# Mutating a nanobody against a SecB-like protein

The target was the preprotein translocase subunit SecB-like protein of Saprospira grandis.

Target sequence: MKLKLSKTIAPEFYLKHVPKATELVEAKLNLGFKQIYPSEQARRFDIQFHLNLLVPEGYELQVVYTAIFSTEEDIDEQFKTSDFPRVNAPAIAYPFLRAFVGQLSLNAGYKALLLPSINFTEFKQ

Starting nanobody: QVQLQESGGGLVQAGGSLRLSCAVSGSIRDFPIMDWYRQAPGKQRELVASLIGFGRTEYADSVKGRFTITRDNAKNTVYLQMNSLKPEDTAVYYCHAQGVWYSGKIRAGDYWGQGTQVTVSS

Predicted complex (target, then binder):
């Protein structure tokens, strides 16, 4: 089945000064993601990322980032338990989140952040 | 490693209340997503409530206004307050945590508790 990334949106984010973060040797990241299946939209699902960063330049960055996908066929329960929404979709969307974070940090006057590579096969839902 | 232990389930009459607890133990404690799921017999597991970074909460439409998810960081415990319970809320409730952490190395985790039974009688 083909997945098509239709749109990305960052509905909520903030950057906050955190002077204590300057005690860090390296950035700390935690990231989660969820699948969202809007009711009565048989060929749409979303991947919503929740990213938290604490960065040695002295700031915290928190981002909610939504990737909207469409499918060629109706989504059923077999699809929902497959690797498409659990692995493939977050892997397709993550580079866009990575680019967003890099630009956001740079535009805020800091060094551009480079998020690490992530293996989404390590998540089982 | 990481262990999730649910408690607080039981038998309650319709209209009643229960509070479920999920105690988090182990080497990783700062999860970006903490969830409650439930699974009724013969049905697939469904998301009930999420506690997400920034303190954001999200709920299934069927429980909005009745259920509240909260976290006590000092006790490393997540709660699900369930009010105005209905027979349709009868299920095994599962605590779930996930995240990716980076501090020189990547650690990834996707953890489930064993579940606690909630039975709502008419």
């Amino acid at each position: 089945m083909k997945l098509k990334l239709s749109k990305t949106i960052a509905p909520e984010f903030y950057l906050k000064h955190v002077p204590k973060a300057t005690e860090l040797v390296e950035a700390k990241l935690n990231l989660g993601f969820k699948q969202i299946y809007p009711s009565e939209q048989a060929r749409r699902f979303d991947i919503q990322f929740h990213l938290n960063l604490l960065v040695p330049e002295g700031y915290e960055l928190q981002v909610v980032y939504t990737a909207i996908f469409s499918t060629e066929e109706d989504i059923d329960e077999q699809f929902k338990t497959s690797d498409f929404p659990r692995v493939n979709a977050p892997a397709i969307a993550y580079p866009f989140l990575r680019a967003f974070v890099g630009q956001l940090s740079l535009n805020a006057g800091y060094k551009a952040l480079l998020l690490p590579s992530i293996n989404f096969t390590e998540f089982k839902q | 490693q990481v262990q999730l232990q649910e408690s607080g389930g039981g038998l309650v009459q319709a209209g009643g209340s229960l509070r479920l607890s999920c105690a988090v133990s182990g080497s990783i404690r700062d999860f970006p997503i903490m969830d409650w799921y439930r699974q009724a017999p013969g049905k697939q597991r469904e998301l009930v409530a999420s506690l997400i970074g920034f303190g954001r909460t999200e709920y299934a439409d069927s429980v909005k206004g009745r259920f509240t998810i909260t976290r006590d960081n000092a006790k490393n415990t997540v709660y699900l307050q369930m009010n105005s319970l209905k027979p349709e809320d009868t299920a095994v409730y599962y605590c779930h945590a996930q995240g990716v952490w980076y501090s020189g190395k990547i650690r990834a985790g996707d953890y489930w508790g064993q579940g606690t039974q909630v039975t709502v009688s008419s």

The site centered on the target strand from L29 to K34, with E12, H50 and Q62 on nearby strands and a hydrophobic loop patch at P116, I118 and F123. The nanobody's CDR1 lay against the central strand, CDR2 reached the nearby strands, and CDR3 hydrogen-bonded to the central strand's backbone while covering the patch.

Numbering is sequential along each chain rather than by an antibody scheme, and residues below belong to the binder unless marked as the target's. All structures and mutational effects came from computational prediction, not measurement. Each mutant was made from, and compared with, the best design so far, called the incumbent.

## 1. V100→I

V100→I in CDR3 was computed to be favorable and was carried forward. Both residues made a backbone hydrogen bond with target L31 and touched target I118, but isoleucine packed against target L31 where valine had met target F123. The extra carbon probably fitted this hydrophobic surface better while preserving a β-branched shape suited to strand pairing.

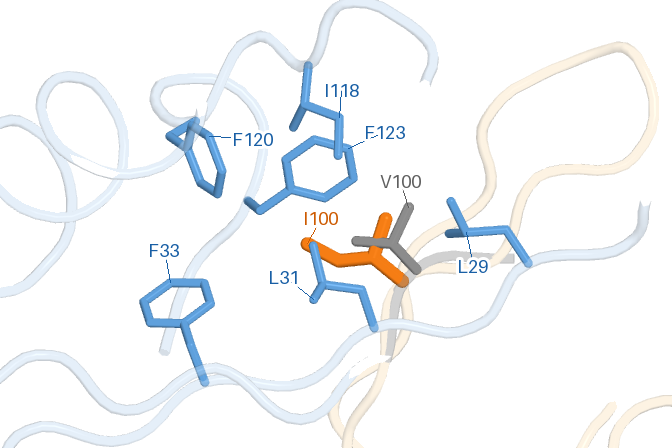
V100→I, with the old side chain in gray, the new one in orange, and target residues including L31, I118 and F123 in blue. These views use one predicted model apiece and draw its polar contacts as dashes; the text goes by what most predictions agree on, which may be fewer bonds.

## 2. D30→R/A108→L

Predicted binding was much stronger with D30→R/A108→L, which became the incumbent. In CDR1, arginine gave up aspartate's hydrogen bonds to target N30 and only grazed it. In CDR3, leucine kept alanine's contact with target F123 and also reached target E122.

Elsewhere, Q98 gained packing against target F33 and F123, while Y102 lost its hold on target L29. Better burial around the loop patch may have outweighed the lost hydrogen bonds, but neither mutation was tested alone.

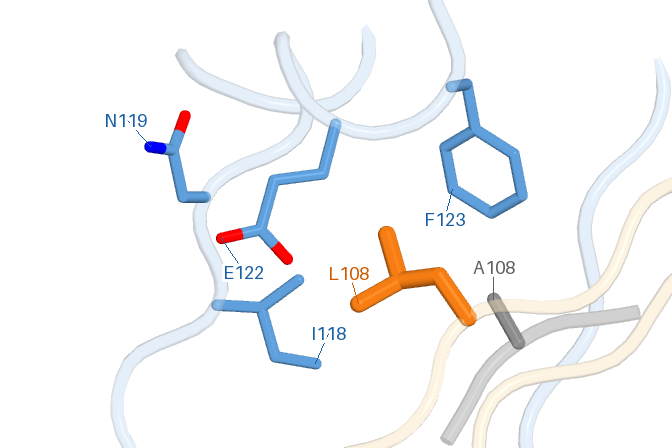
A108→L beside target I118, E122 and F123.

## 3. I33→V/I100→V/G109→R

The mutant I33→V/I100→V/G109→R was expected to reduce affinity sharply and was discarded. It could not be placed reliably on the target, so its contacts were unknown. In the incumbent, I33 of CDR1 covered target G32, F33 and K34, I100 sat among hydrophobic side chains, and G109 of CDR3 just brushed target F123. Shortening both isoleucines may have loosened the central packing, or arginine may have disturbed the loop.

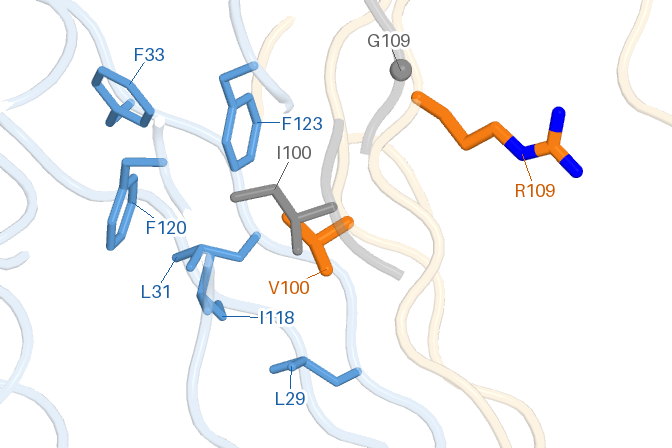
I100→V and G109→R with target L31, F33, I118 and F123.

## 4. R30→Q/P32→R/I33→T

Changing CDR1 by R30→Q/P32→R/I33→T made predicted binding much weaker, and the incumbent stayed. Again, no dependable complex emerged. R30 had made little contact, but P32 and I33 together had covered the target strand from N30 to K34. Replacing this compact nonpolar pair with polar residues plausibly spoiled that fit.

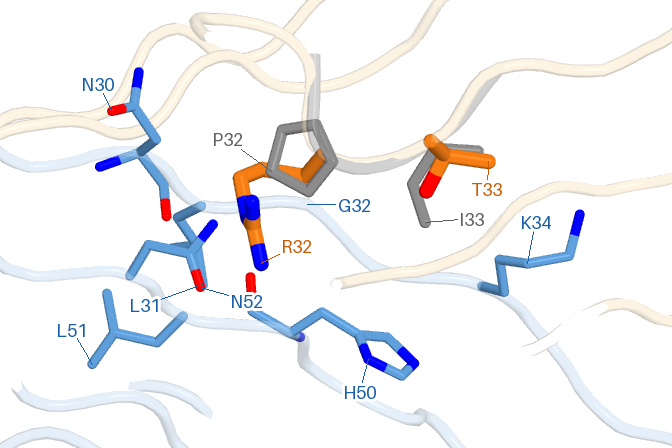
P32→R and I33→T, overlaid on the incumbent's pose, with target N30, G32, K34 and H50.

## 5. I106→W

I106→W in CDR3 was computed to be strongly unfavorable and was not kept. Isoleucine had packed only against target P116. Tryptophan added target L29, L31, I118 and F123, and hydrogen-bonded to the backbone of target S117. However, Q98 lost packing against target F33 and F123, and I100 lost target I118. The large ring may have been hard to accommodate in this version of the loop, although the contacts did not clearly explain so large a penalty.

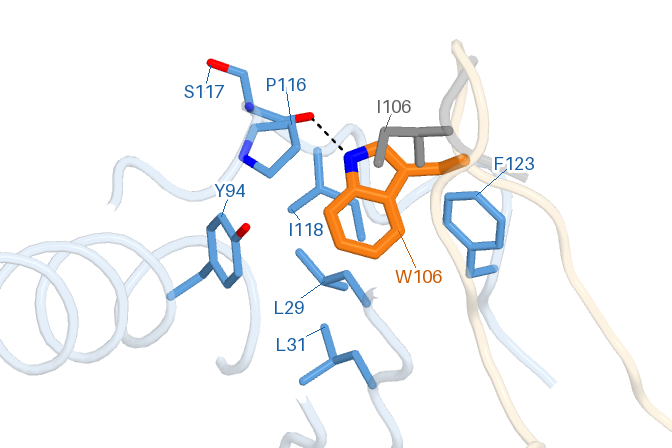
I106→W among target L29, L31, P116, S117, I118 and F123.

## 6. I33→R/L108→G

With I33→R/L108→G, predicted binding was far weaker, so the incumbent was retained. The mutant had no trustworthy bound arrangement. Arginine would have brought a positive charge near target K34, where isoleucine had packed, and glycine removed the side chain that had rested on target E122 and F123. Either could have been responsible.

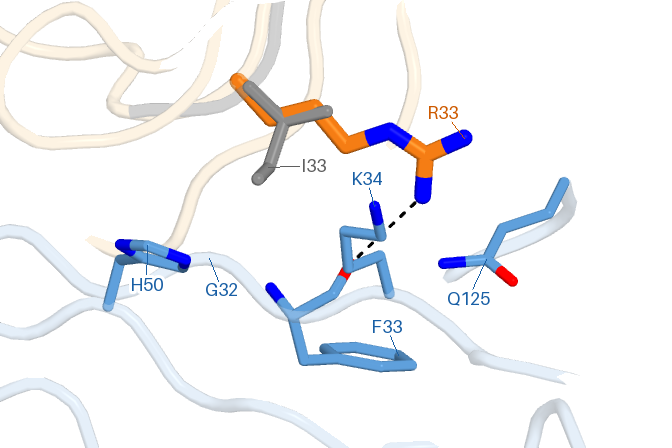
I33→R near target G32, F33, K34 and H50.

## 7. I52→L/I106→W/L108→P

The combination I52→L/I106→W/L108→P was expected to enhance affinity, and all three mutations were carried forward. In CDR2, L52 touched target K34 and H50 as isoleucine had, and neighboring G53 gained a backbone hydrogen bond to target H50. W106 again spread across the hydrophobic patch, now bonding to the backbones of both target P116 and S117. P108 withdrew from target E122 and scarcely met target F123.

The tryptophan that had been computed to be unfavorable alone was thus acceptable in new company. Proline may have made room for it or reshaped CDR3, though a contribution from L52 could not be excluded. Q98 lost the same packing as in mutant 5, so that loss alone was unlikely to explain the earlier result.

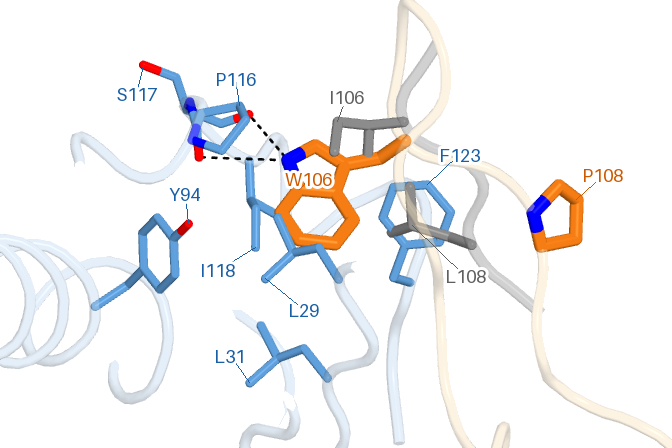
I106→W and L108→P with target L29, P116, S117, I118 and F123.

## 8. P32→W

P32→W in CDR1 gave much weaker predicted binding and was rejected. Proline had rested on target N30, L31 and H50. Tryptophan kept target H50 but left the central strand for target N52 and Q62. Hydrogen bonds from Q98 to target Q125 and from W106 to target P116 also disappeared. The position appeared to suit a compact residue lying close to the strand.

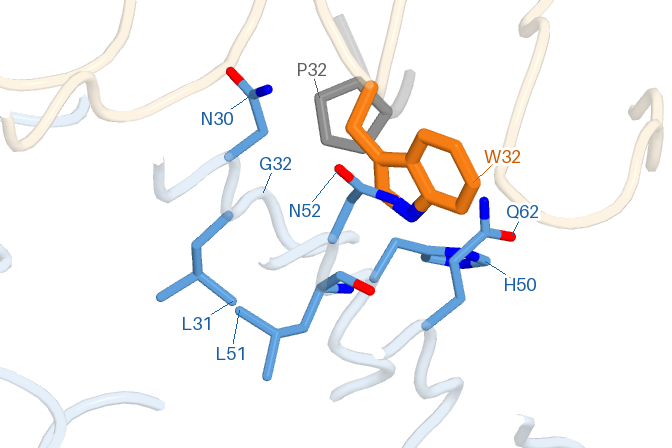
P32→W with target N30, L31, H50, N52 and Q62.

## 9. P32→E/L52→D/I100→F

Spanning all three CDRs, P32→E/L52→D/I100→F was computed to be highly unfavorable, leaving the incumbent in place. E32 retained proline's contacts and added a hydrogen bond to target Q62, while F100 kept the backbone pairing and added target F33. D52, however, lost leucine's packing against target K34, and the salt bridge from D35 to that lysine vanished, as did the G53 bond to target H50. These losses, and the cost of stripping water from two new carboxylates, may have outweighed the gains.

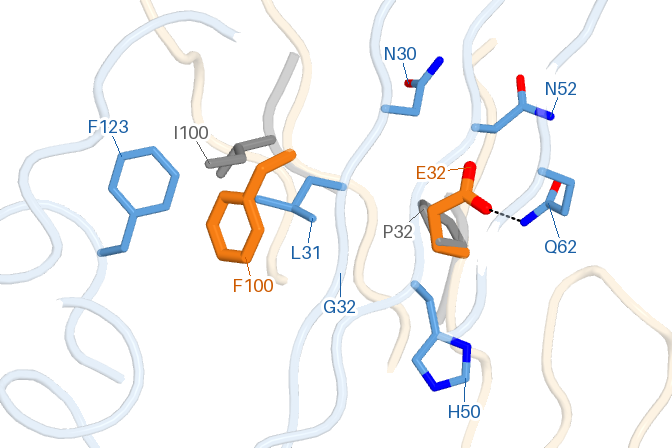
P32→E and I100→F with target N30, L31, H50, Q62 and F123.

## 10. F54→Y/G99→L

A large reduction in affinity was expected for F54→Y/G99→L, which was dropped. In CDR2, tyrosine preserved phenylalanine's packing against target E12, F13, Y14, Q62 and V64, and added hydrogen bonds to the backbone of target Q62 and V63. In CDR3, leucine pressed against target N30, which glycine had only skimmed. Meanwhile, G53 lost its bond to target H50 and R56 lost contact with target V64, suggesting that the added bulk had shifted CDR2.

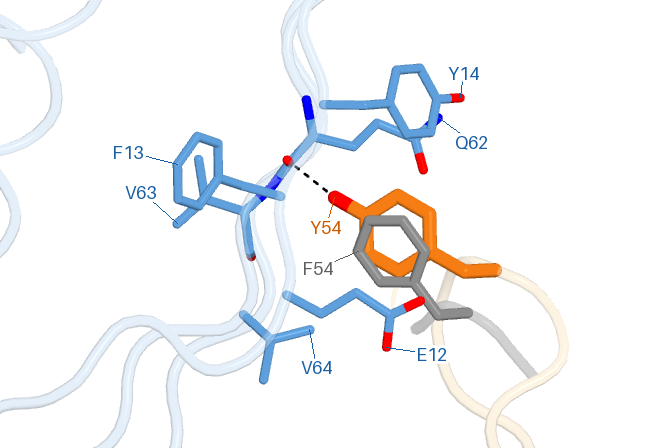
F54→Y beside target E12, F13, Y14, Q62, V63 and V64.

## 11. R56→K/Q98→A/G99→K

Predicted binding became far weaker with R56→K/Q98→A/G99→K, and the incumbent stood. The mutant's placement was too uncertain to interpret. R56 in CDR2 had formed a salt bridge with target E12, and Q98 in CDR3 had hydrogen-bonded to target Q125 and the backbone of target F33. Alanine could not supply such side-chain bonds, and lysine at 99 may have crowded the strand, but the three effects could not be separated.

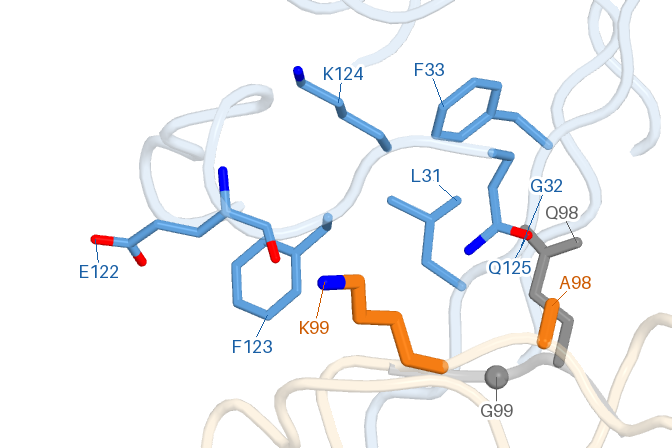
Q98→A and G99→K, overlaid on the incumbent's pose, with target L31, F33, F123 and Q125.

## 12. R30→L/E58→V

R30→L/E58→V was computed to be unfavorable and was set aside. L30 gained a backbone hydrogen bond to target N30, which arginine had hardly touched, while position 58 in CDR2 stayed at the fringe of target I36. W106 lost its bond to target P116. Two hydrophobic side chains with little to bury may have been a poor exchange for charged ones at the rim, though the contacts offered no firm explanation.

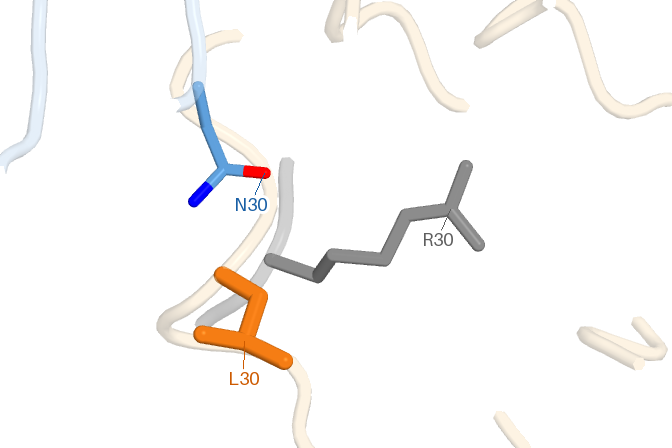
R30→L next to target N30.

## 13. P32→K

On its own, P32→K was expected to reduce affinity greatly, so proline stayed. Lysine reached target H50 and N52 but, like tryptophan, abandoned target N30 and L31. Two very different side chains had now given the same result, which pointed to the loss of proline's close fit or backbone rigidity as the cause.

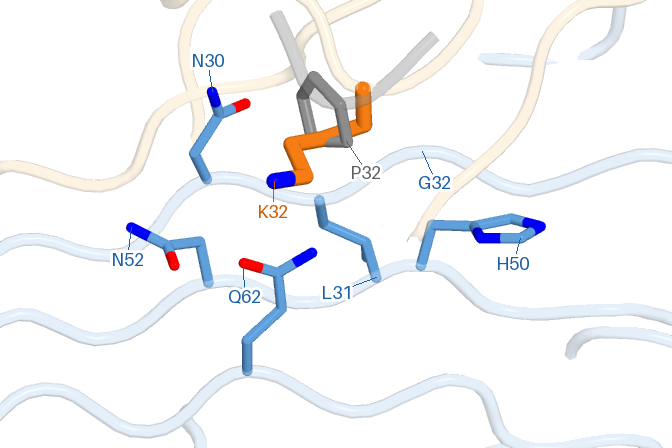
P32→K with target N30, L31, H50 and N52.

## 14. G53→S/W106→L

For G53→S/W106→L, predicted binding was weaker, and neither mutation was adopted. Serine kept glycine's backbone bond to target H50 and added both packing and another hydrogen bond there. Leucine packed only against target I118, giving up tryptophan's broad coverage and its bonds to target P116 and S117. Uncovering the patch seemed the likelier cause, although serine was not tested separately.

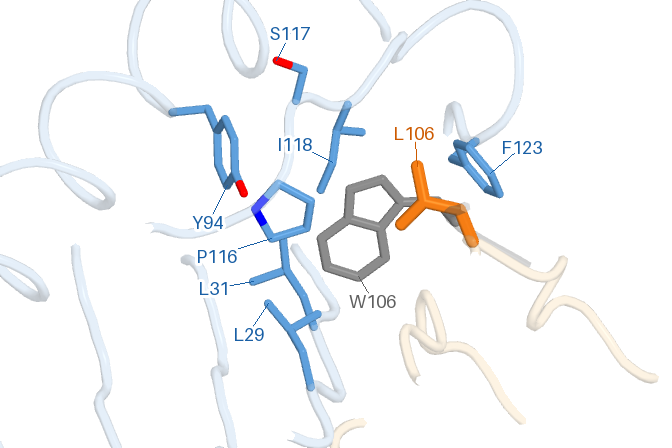
W106→L among target L29, L31, P116, S117, I118 and F123.

## 15. S50→F/F54→W

Enlarging two CDR2 residues by S50→F/F54→W was computed to be very unfavorable, and the incumbent remained. F50 traded serine's hydrogen bond to target K34 for packing against target I36, while Y37 picked up a bond to the lysine. W54 gained a hydrogen bond to target Q62 but lost target F13 and V64. As in mutants 9 and 10, the G53 bond to target H50 and the R56 contact with target V64 were lost, consistent with a displaced CDR2.

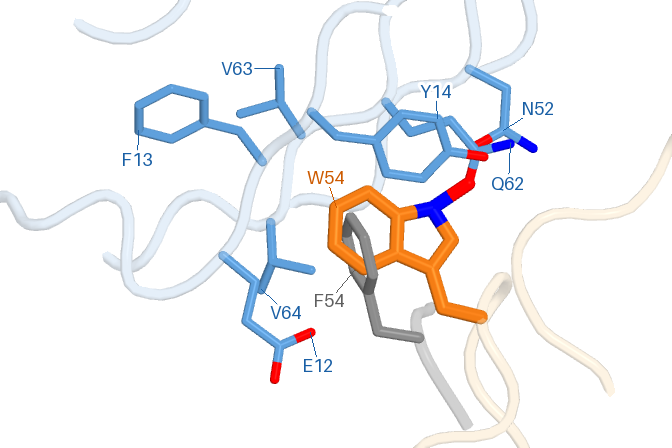
F54→W beside target E12, F13, Y14, Q62 and V64.

## The resulting design

Mutant 7 was the best overall. It carried D30→R/I52→L/V100→I/I106→W/A108→P relative to the starting nanobody, and its predicted binding was much stronger.

Final nanobody: QVQLQESGGGLVQAGGSLRLSCAVSGSIRRFPIMDWYRQAPGKQRELVASLLGFGRTEYADSVKGRFTITRDNAKNTVYLQMNSLKPEDTAVYYCHAQGIWYSGKWRPGDYWGQGTQVTVSS

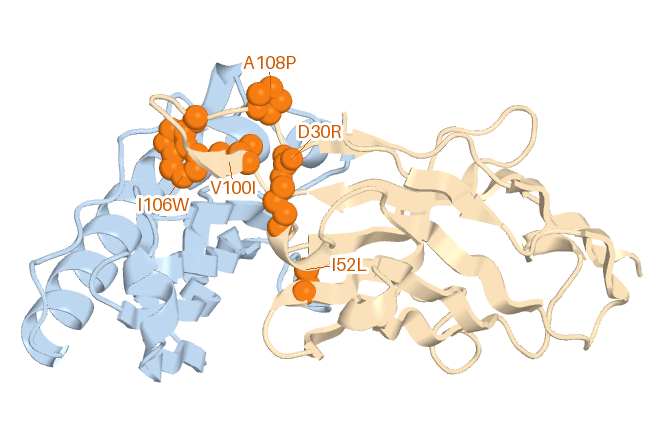
The final complex, with the target in pale blue, the binder in pale orange, and side chains changed from the start as orange spheres.

## What this target wants from a binder

Along the central strand, the predictions favored compact nonpolar residues: P32, I33 and I100, the last pairing its backbone with target L31. Q98 supplied hydrogen bonds beside a small G99. Over the hydrophobic loop patch they favored the broad ring of W106, but only when it came with P108 and L52.

Elsewhere, the preferred design met target K34 with an acidic D35, a small polar S50 and an aliphatic L52. G53 bonded to target H50, F54 spread over target F13, Y14 and V64, and R56 paired with target E12. Support for these rested on modelled contacts and combined mutations rather than isolated tests.

The predictions argued against long or bulky residues at 32, and against combinations that replaced I33, enlarged G99, put an acid at 52 or added bulk at 50 and 54. Extra hydrogen bonds repeatedly failed to improve predicted affinity when existing contacts were lost elsewhere.